# Changing a minibinder against a Brevundimonas RelE/ParE family toxin

The target is a type II toxin-antitoxin system RelE/ParE family toxin from Brevundimonas sp.

Target sequence: MRRIEWSERAADQLEAAMDWYGERNPDYADVLTDRILETLTALATRPIGRPGERDGTFEKRVLRTPYLLIFALDEDELKVLRLFHLSQDRSEWTQGMDEPQA

Starting binder: SEFNKKMLKSFKELFKEVEEKLKKLAKEKGVKVSDLSFEDLEDVVDEIEEEHPDNEYLEKFAGEFYDAILRNSNVEEAIEAFKKFLEELENQ

Backbone model:
Amino acid sequence: MRRIEWSERAADQLEAAMDWYGERNPDYADVLTDRILETLTALATRPIGRPGERDGTFEKRVLRTPYLLIFALDEDELKVLRLFHLSQDRSEWTQGMDEPQA
Amino acid sequence: SEFNKKMLKSFKELFKEVEEKLKKLAKEKGVKVSDLSFEDLEDVVDEIEEEHPDNEYLEKFAGEFYDAILRNSNVEEAIEAFKKFLEELENQ
């Protein structure tokens, strides 16, 4: 099982999502958190995702949520690079103008 | 734009399928659609996703629908919110 590491940007995106939904529907904000963590745990065990838009990245939808995980793998780690809302403009990420490590 | 027209057409067709499946499920359970749970709505959206694996707009459709679920207190409000989203999209 790989260790899960969060980029600074992905951690900020998770925090923003939790704040937004926590204000509007706190019970379902908890459901969202649980579904994201379950998906990551499964990916850390068996990394089943599709190739991402940038080389060396992968994507996985968090089922029953509006979120998409962007991640990278090495031998020992799964690094969460981004957590995007499916309606969010991803053009800076797609065009390589957004730093993967941050 | 032509992309937005195709997406809107697909969203309307998928939403009609969601509504039809919800009515069928409610009838089977002997309740109104407004009495269904969010889990029931999520199960219907899952079924739609399984039935349309090659639809290029499906991920965005499901994303908007799950967003409506997360933002609202019940199935009726989530459906109303999604209808308003479609109206906004049509008026662009």
């Amino acid at each position: 099982m790989r260790r899960i590491e969060w980029s600074e940007r992905a951690a900020d995106q998770l925090e923003a999502a939790m704040d937004w939904y926590g204000e509007r529907n706190p019970d379902y904000a908890d459901v969202l958190t649980d579904r994201i963590l379950e998906t990551l745990t499964a990916l850390a065990t068996r990394p089943i995702g599709r190739p991402g838009e940038r080389d060396g990245t992968f994507e996985k939808r968090v089922l029953r949520t509006p979120y998409l995980l962007i991640f990278a793998l090495d031998e020992d780690e799964l690094k969460v690079l981004r957590l995007f809302h499916l309606s969010q403009d991803r053009s800076e990420w797609t065009q390589g103008m957004d730093e993967p490590q941050a | 734009s032509e992309f937005n027209k195709k997406m809107l057409k697909s969203f309307k067709e998928l939403f009609k399928e969601v509504e039809e499946k919800l009515k069928k499920l409610a009838k089977e359970k002997g309740v109104k659609v407004s009495d269904l749970s969010f889990e029931d709505l999520e199960d219907v959206v899952d079924e739609i996703e399984e039935e349309h694996p090659d639809n290029e707009y499906l991920e965005k459709f499901a994303g908007e629908f799950y967003d409506a679920i997360l933002r609202n207190s019940n199935v009726e409000e989530a459906i109303e919110a999604f209808k308003k989203f479609l109206e906004e999209l049509e008026n662009q």

Every structure and effect described here comes from prediction, not from measurement.

## D67H

The D67H mutant shows essentially unchanged predicted binding. Asp67, on the binder's third helix, hydrogen bonds to the target's Tyr21 and His85 and rests against Pro66 and His85. Histidine keeps both hydrogen bonds and lies against Trp20, Tyr21 and His85, so a negative charge seems dispensable here. The starting design remains the template, the best design so far, on which the next mutant is built.

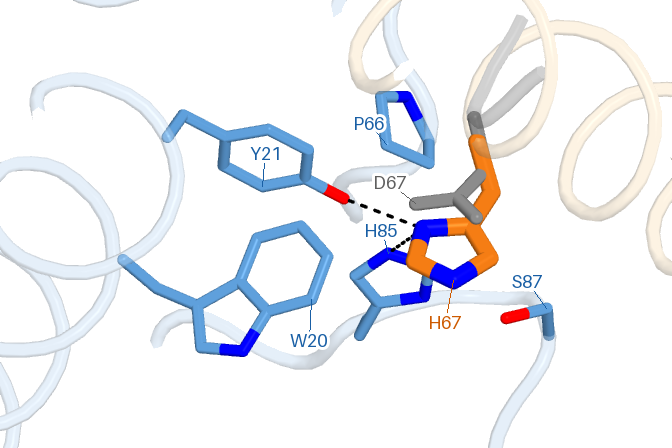
D67H near Trp20, Tyr21, Pro66 and His85, with the old side chain gray, the new one orange and target residues blue. These views use one predicted model apiece and draw its polar contacts as dashes; the description keeps to bonds found in a majority of the models.

## D43E/E49M/D67E

With D43E/E49M/D67E in place, the binder is predicted to bind worse. In the template, Asp43 and Glu49 on helix 2 form salt bridges with the target's Arg64 and Arg61, respectively. The mutant removes one charge and lengthens two acidic side chains, and it cannot be placed reliably on the target. We cannot tell which change is responsible, and none is kept.

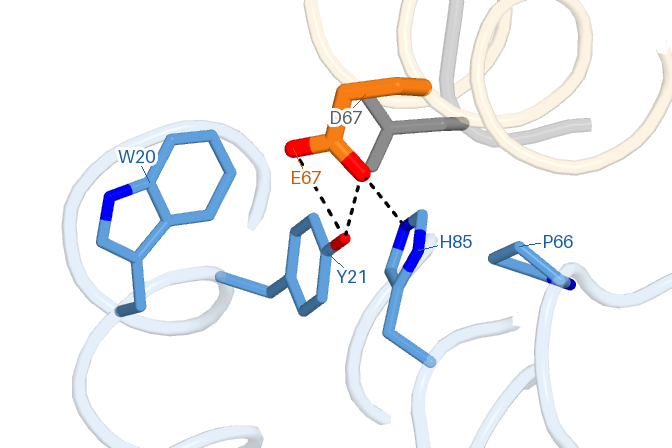
D67E with the target's Trp20, Tyr21, Pro66 and His85.

## E42Q

E42Q is expected to lower affinity. Glu42, on the binder's helix 2, pairs with both Arg35 and Arg64 of the target. Glutamine is nearly the same shape but neutral, and the modelled complex becomes uncertain, which suggests that the charge itself matters. Glu42 stays.

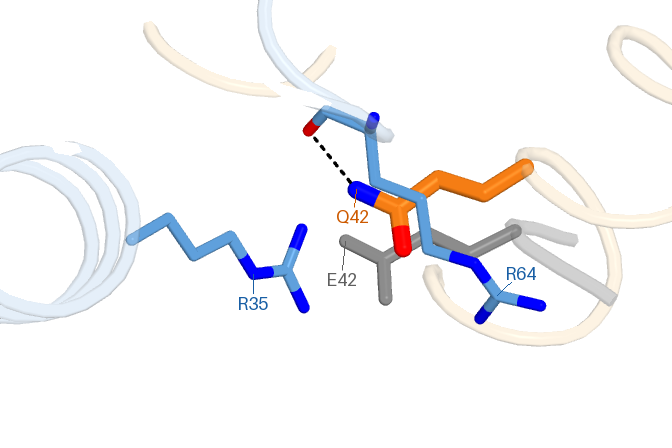
E42Q beside the target's Arg35 and Arg64.

## Y66Q

The Y66Q mutant shows poorer predicted binding and is set aside. The binder's Tyr66, on helix 3, lies against the target loop formed by Arg64, Thr65 and Pro66. With glutamine, no dependable arrangement emerges. A flexible amide probably cannot replace the broad face of an aromatic ring.

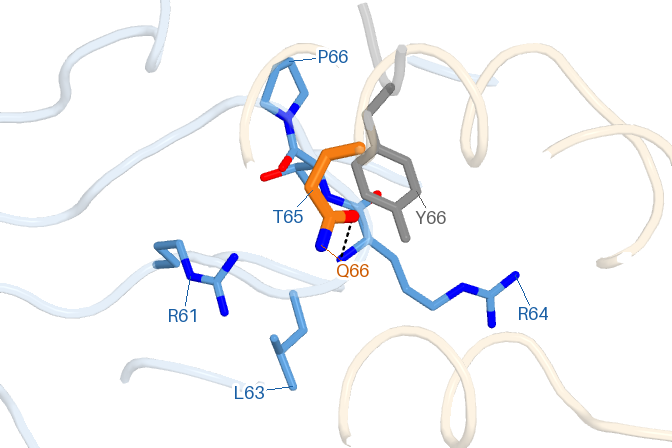
Y66Q against the target's Arg61, Arg64, Thr65 and Pro66.

## R71Y

With R71Y in place, modelled binding weakens. Arg71, at the end of the binder's helix 3, leans on the target's Trp20. Tyrosine replaces a flexible cation with a rigid neutral ring, perhaps a poorer partner for that indole, although the docking is too uncertain to show why. The change is dropped.

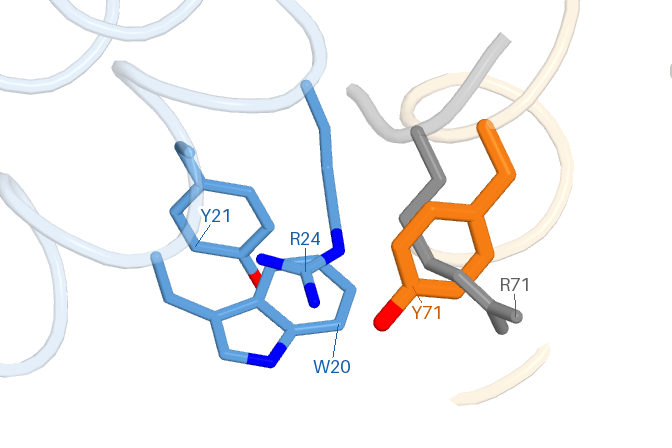
R71Y near the target's Trp20, Tyr21 and Arg24.

## R71K

R71K is expected to leave affinity intact. Lysine rests on the target's Trp20 just as arginine does. Taken with the tyrosine result, this suggests that a long, positively charged side chain suits the position, with no special need for a guanidinium group. The template keeps Arg71.

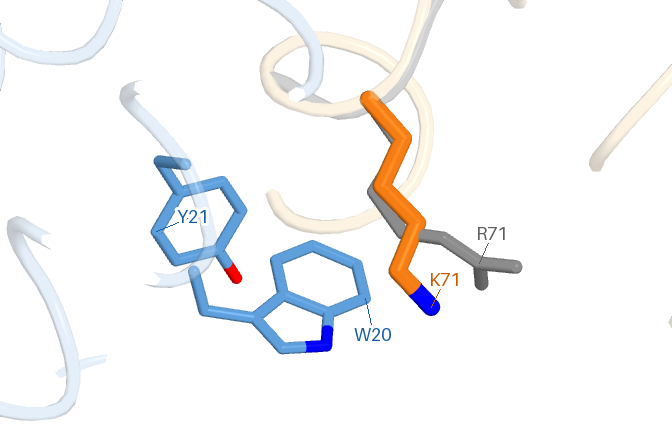
R71K with the target's Trp20 and Tyr21.

## F38L/E59I/K60A

The F38L/E59I/K60A mutant shows weaker computed binding. In the template, Phe38 on helix 2 contacts the target's Tyr28. On helix 3, Glu59 pairs with Arg50 and lies against Arg61, while Lys60 only grazes Leu86. A ring and two charges go at once, and the mutant has no well-defined position on the target, so the cause is unresolved. All three changes are discarded.

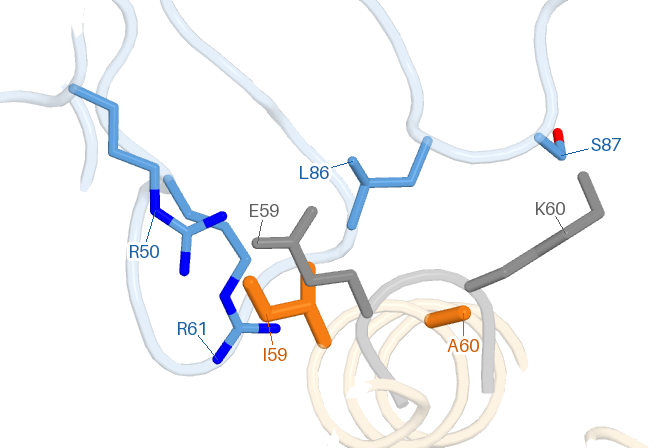
E59I and K60A near the target's Arg50, Arg61, Leu86 and Ser87.

## E42L/L70M

With E42L/L70M in place, the binder is predicted to bind less well, and the template stands. Leu70, on helix 3, sits against the target's Tyr21, Tyr28 and Pro66, with its backbone hydrogen bonded to Asn25. The mutant yields no trustworthy complex. Given E42Q, losing the Glu42 salt bridges could be enough to explain this, so we learn little about methionine at 70.

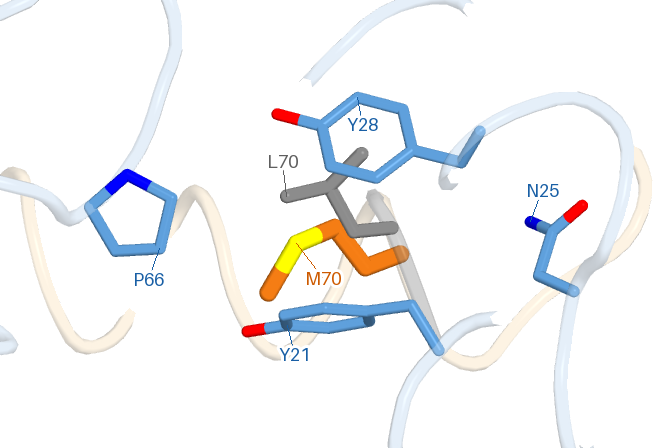
L70M among the target's Tyr21, Asn25, Tyr28 and Pro66.

## A62S

A62S is expected to raise affinity, and it enters the template. Residue 62, on the binder's helix 3, only brushes the target's Arg61, whether as alanine or serine. The added hydroxyl makes no evident new bond, and the contacts do not explain the gain.

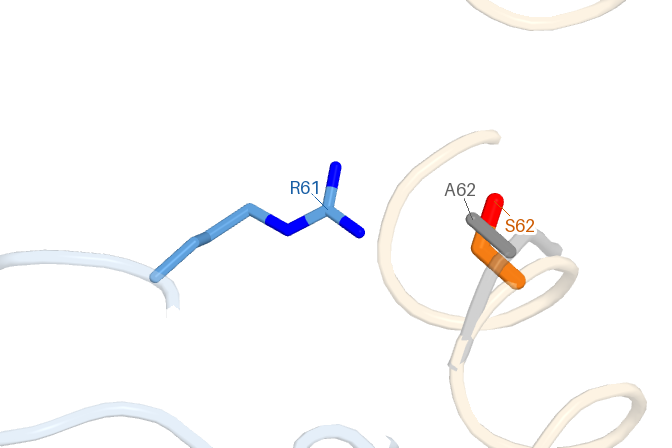
A62S next to the target's Arg61.

## Y66W

The Y66W mutant shows better predicted binding and becomes the template. Tryptophan covers the same target residues as tyrosine, Arg64, Thr65 and Pro66, presumably with more surface. The binder's Asp46 also gains packing against Arg64, while Glu59 loses its packing on Arg61 and Asp67 lets go of His85. Glutamine, tyrosine and tryptophan together suggest that this loop favors a large, flat partner.

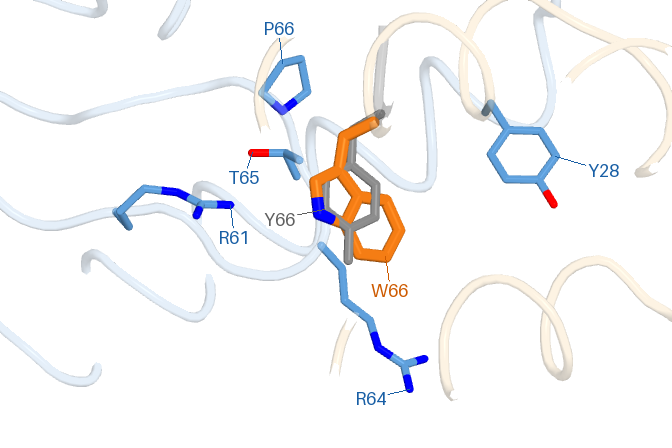
Y66W with the target's Tyr28, Arg61, Arg64, Thr65 and Pro66.

## P53S/L70F

With P53S/L70F in place, the binder is predicted to bind far better, and both changes are carried forward. Phe70 retains the leucine's contacts with the target's Tyr21, Tyr28 and Pro66, and reaches further to Val31, Leu32, Arg64 and Thr65. Its backbone hydrogen bonds to Asn25.

The ring appears to fill a largely hydrophobic pocket between the target's helix and loop that leucine only partly occupies. That is the likelier explanation, since residue 53 lies in a binder loop and makes no lasting contact with the target in either form. Still, the changes are not tested separately, and replacing a proline could matter through the fold.

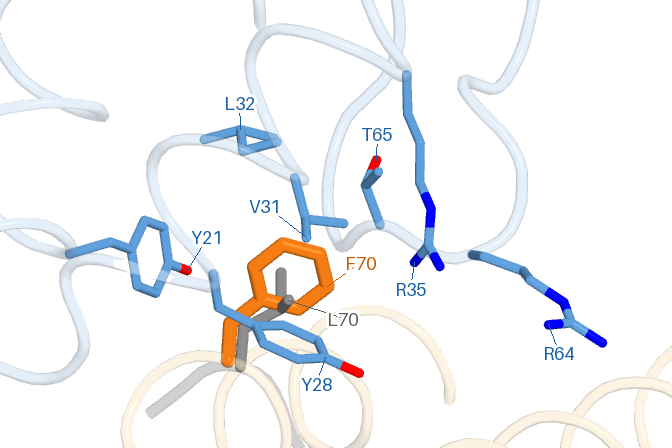
L70F among the target's Tyr21, Tyr28, Val31, Leu32, Arg64 and Thr65.

## S62H

S62H is expected to lower affinity sharply. Where serine skims the target's Arg61 and Leu86, histidine presses against Arg61. Elsewhere, the binder's Glu64 gains a backbone hydrogen bond to Ser87, but its Arg71 comes close to the like-charged Arg24 of the target. A bulky residue at 62 may shift the helix unfavorably, so more contact need not help. Ser62 stays.

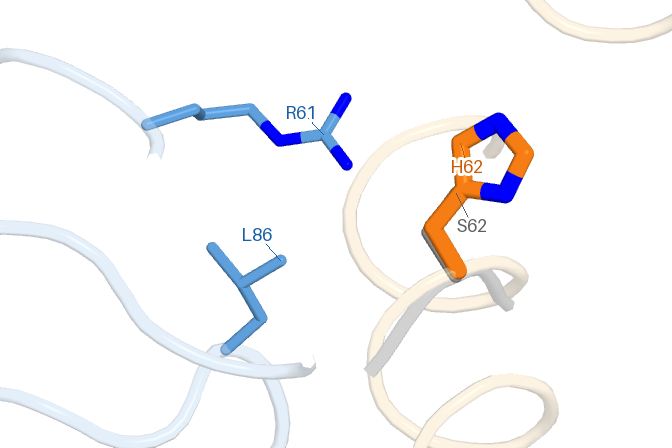
S62H beside the target's Arg61 and Leu86.

## E49D/F70W/R71H

The E49D/F70W/R71H mutant shows much poorer predicted binding, and the template is unchanged. The changes shorten the acid that reaches the target's Arg61, enlarge the ring in the pocket, and replace an arginine that now lies along Trp20, Tyr21 and Arg24. Tryptophan may overfill the pocket, but with no reliable complex and three changes together, that is conjecture.

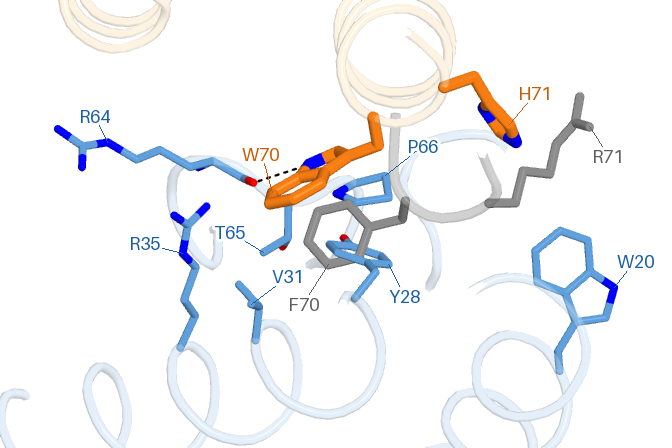
F70W and R71H with the target's Trp20, Tyr28, Val31, Arg35, Arg64 and Pro66.

## F3K/L14M/F38H

With F3K/L14M/F38H in place, modelled binding improves, and this mutant becomes the template. His38 preserves the phenylalanine's packing on the target's Tyr28 and adds a hydrogen bond to it. The binder's Glu64 gains a backbone hydrogen bond to Ser87, while Glu59 loses its bridge to Arg50 and Ile69 its contact with Tyr28.

Residues 3 and 14, on helix 1, have no persistent contact with the target. A polar ring at 38 is therefore an attractive explanation, though indirect effects from the other two changes remain possible.

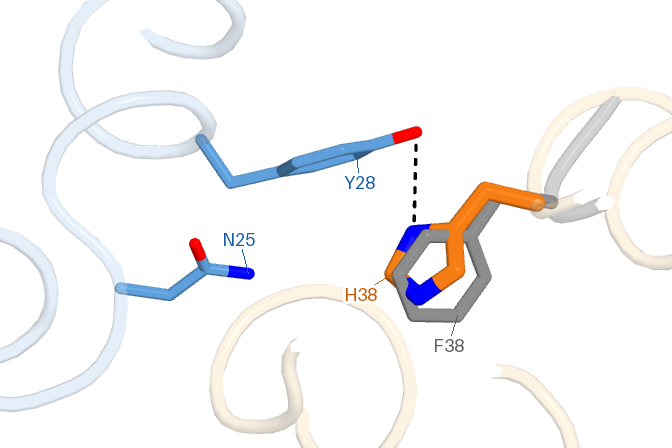
F38H near the target's Asn25 and Tyr28.

## E59L

E59L is expected to leave affinity about the same. In this template, the binder's Glu59 lies against the target's Leu86 and pairs with Arg90. Leucine makes only glancing contact with Arg61 and Leu86, and the binder's Arg71 slips off Trp20. A salt bridge that changes partners between designs and disappears at little cost is probably peripheral. Glu59 is retained.

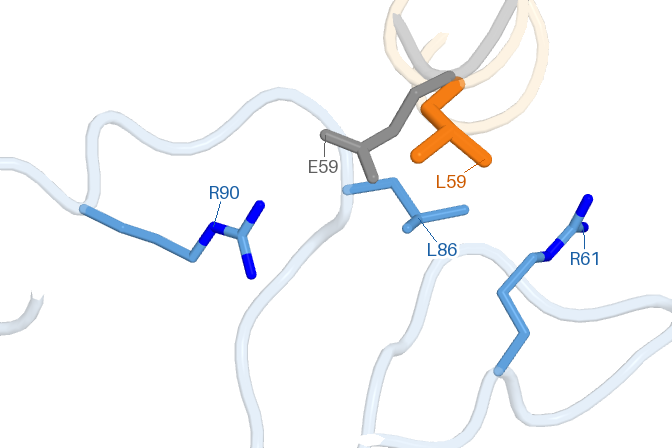
E59L with the target's Arg61, Leu86 and Arg90.

## N72D

The N72D mutant shows poorer predicted binding and is not kept. Asn72, in the loop after the binder's helix 3, makes a backbone hydrogen bond with the target's Asn25. Aspartate loses that bond and scarcely reaches Asn25, and a regained hydrogen bond from the binder's Asp67 to His85 does not compensate. Because the lost bond involves backbone, the new charge may act by altering how the loop sits.

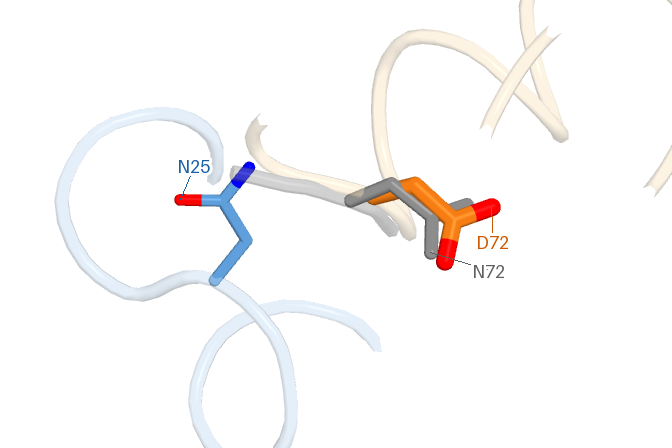
N72D beside the target's Asn25.

## D43A

With D43A in place, predicted binding is about the same, so the template keeps Asp43. Alanine gives up the salt bridge to the target's Arg64. The hydrogen bond from the binder's His38 to Tyr28 also goes, as does the packing of Arg71 on Trp20. The binder's Glu42 and Asp46 also pair with Arg64, which may make Asp43 redundant. The result also cautions against leaning heavily on the His38 hydrogen bond.

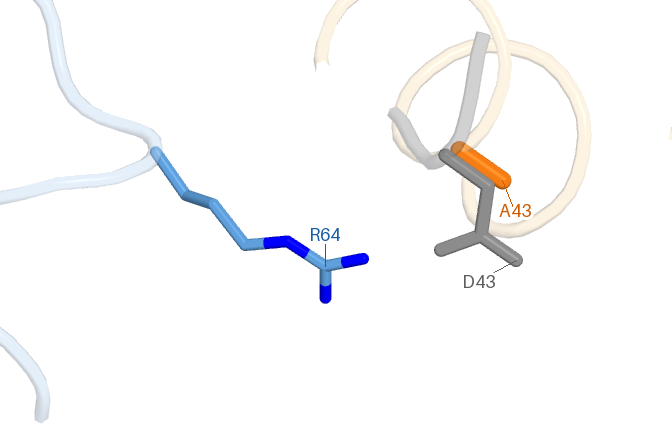
D43A next to the target's Arg64.

## E59H/R71F

E59H/R71F is expected to lower affinity, and neither change is adopted. His59 stays against the target's Leu86 but loses the Arg90 salt bridge, while Phe71 touches Trp20, Tyr21 and Arg24 as arginine does. The binder's Asp67 gains a hydrogen bond to His85, but Glu42 loses one to Tyr28, Glu64 loses its backbone bond to Ser87, and Phe70 draws away from Val31. Since E59L is tolerated and R71Y is not, suspicion falls on the ring at 71, without proof.

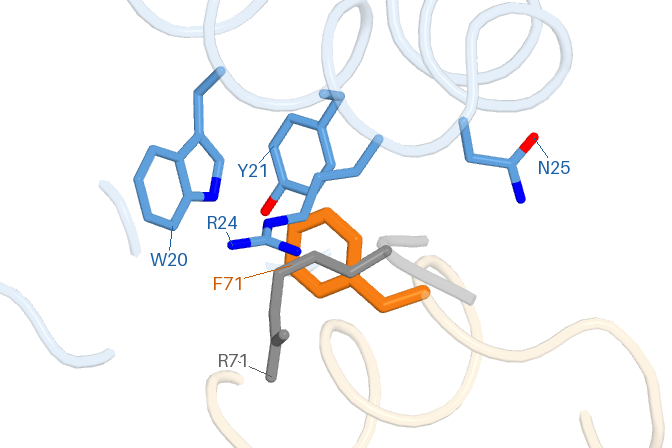
R71F with the target's Trp20, Tyr21, Arg24 and Asn25.

## E42K

The E42K mutant shows far weaker predicted binding and is rejected. The binder's Glu42 hydrogen bonds to the target's Tyr28 and bridges Arg35 and Arg64. Lysine would put a positive charge beside both arginines, and the model finds no convincing complex. Repulsion is the natural inference, consistent with the smaller loss on neutralizing this position.

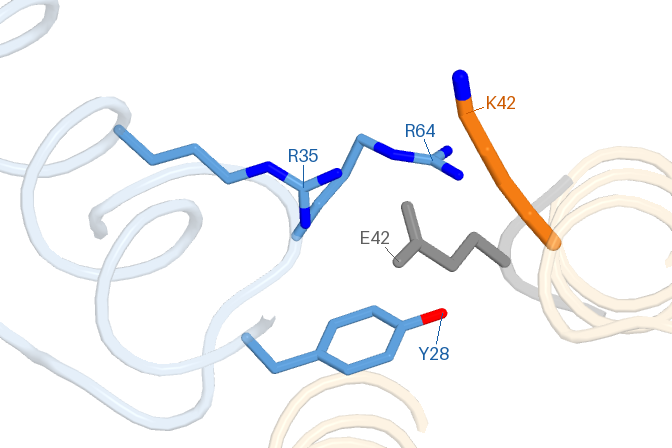
E42K among the target's Tyr28, Arg35 and Arg64.

## The final design

The best design overall carries F3K/L14M/F38H/P53S/A62S/Y66W/L70F. It is predicted to bind far better than the starting design, and its interface is modelled with confidence.

Final binder: SEKNKKMLKSFKEMFKEVEEKLKKLAKEKGVKVSDLSHEDLEDVVDEIEEEHSDNEYLEKFSGEFWDAIFRNSNVEEAIEAFKKFLEELENQ

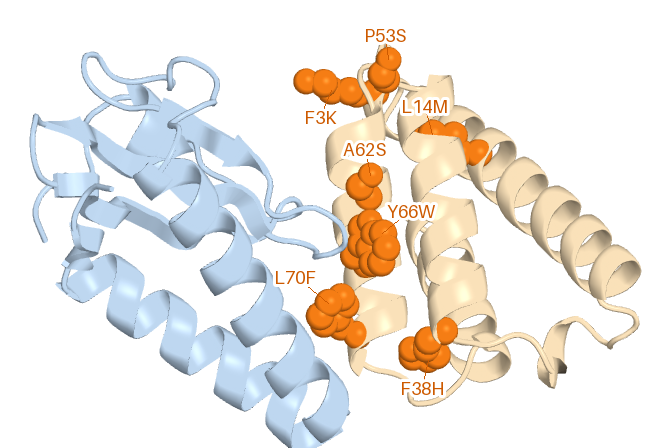
The final complex, with the target pale blue, the binder pale orange and side chains that differ from the start as orange spheres.

## What this target wants from a binder

The predictions favor an aromatic core on helix 3 beside an acidic face on helix 2. Tryptophan at binder position 66 covers the target's Arg64, Thr65 and Pro66, and phenylalanine at 70 fills the pocket lined by Tyr21, Tyr28, Val31 and Leu32. Glutamate at 42, meeting Arg35 and Arg64, is the best-supported charge requirement. The binder's Asp46 and Glu49 add salt bridges to Arg64 and Arg61, though neither is tested alone.

Around this core, the models favor a small residue at 62, preferably serine, arginine or lysine at 71 by the target's Trp20, and asparagine at 72 by Asn25. Histidine at 38 suits Tyr28, although it arrives with other changes. Positions 43, 59 and 67 each tolerate losing their charge.

The predictions argue against a neutral or positive residue at 42, glutamine in place of the ring at 66, bulk at 62, an aromatic ring at 71 and aspartate at 72.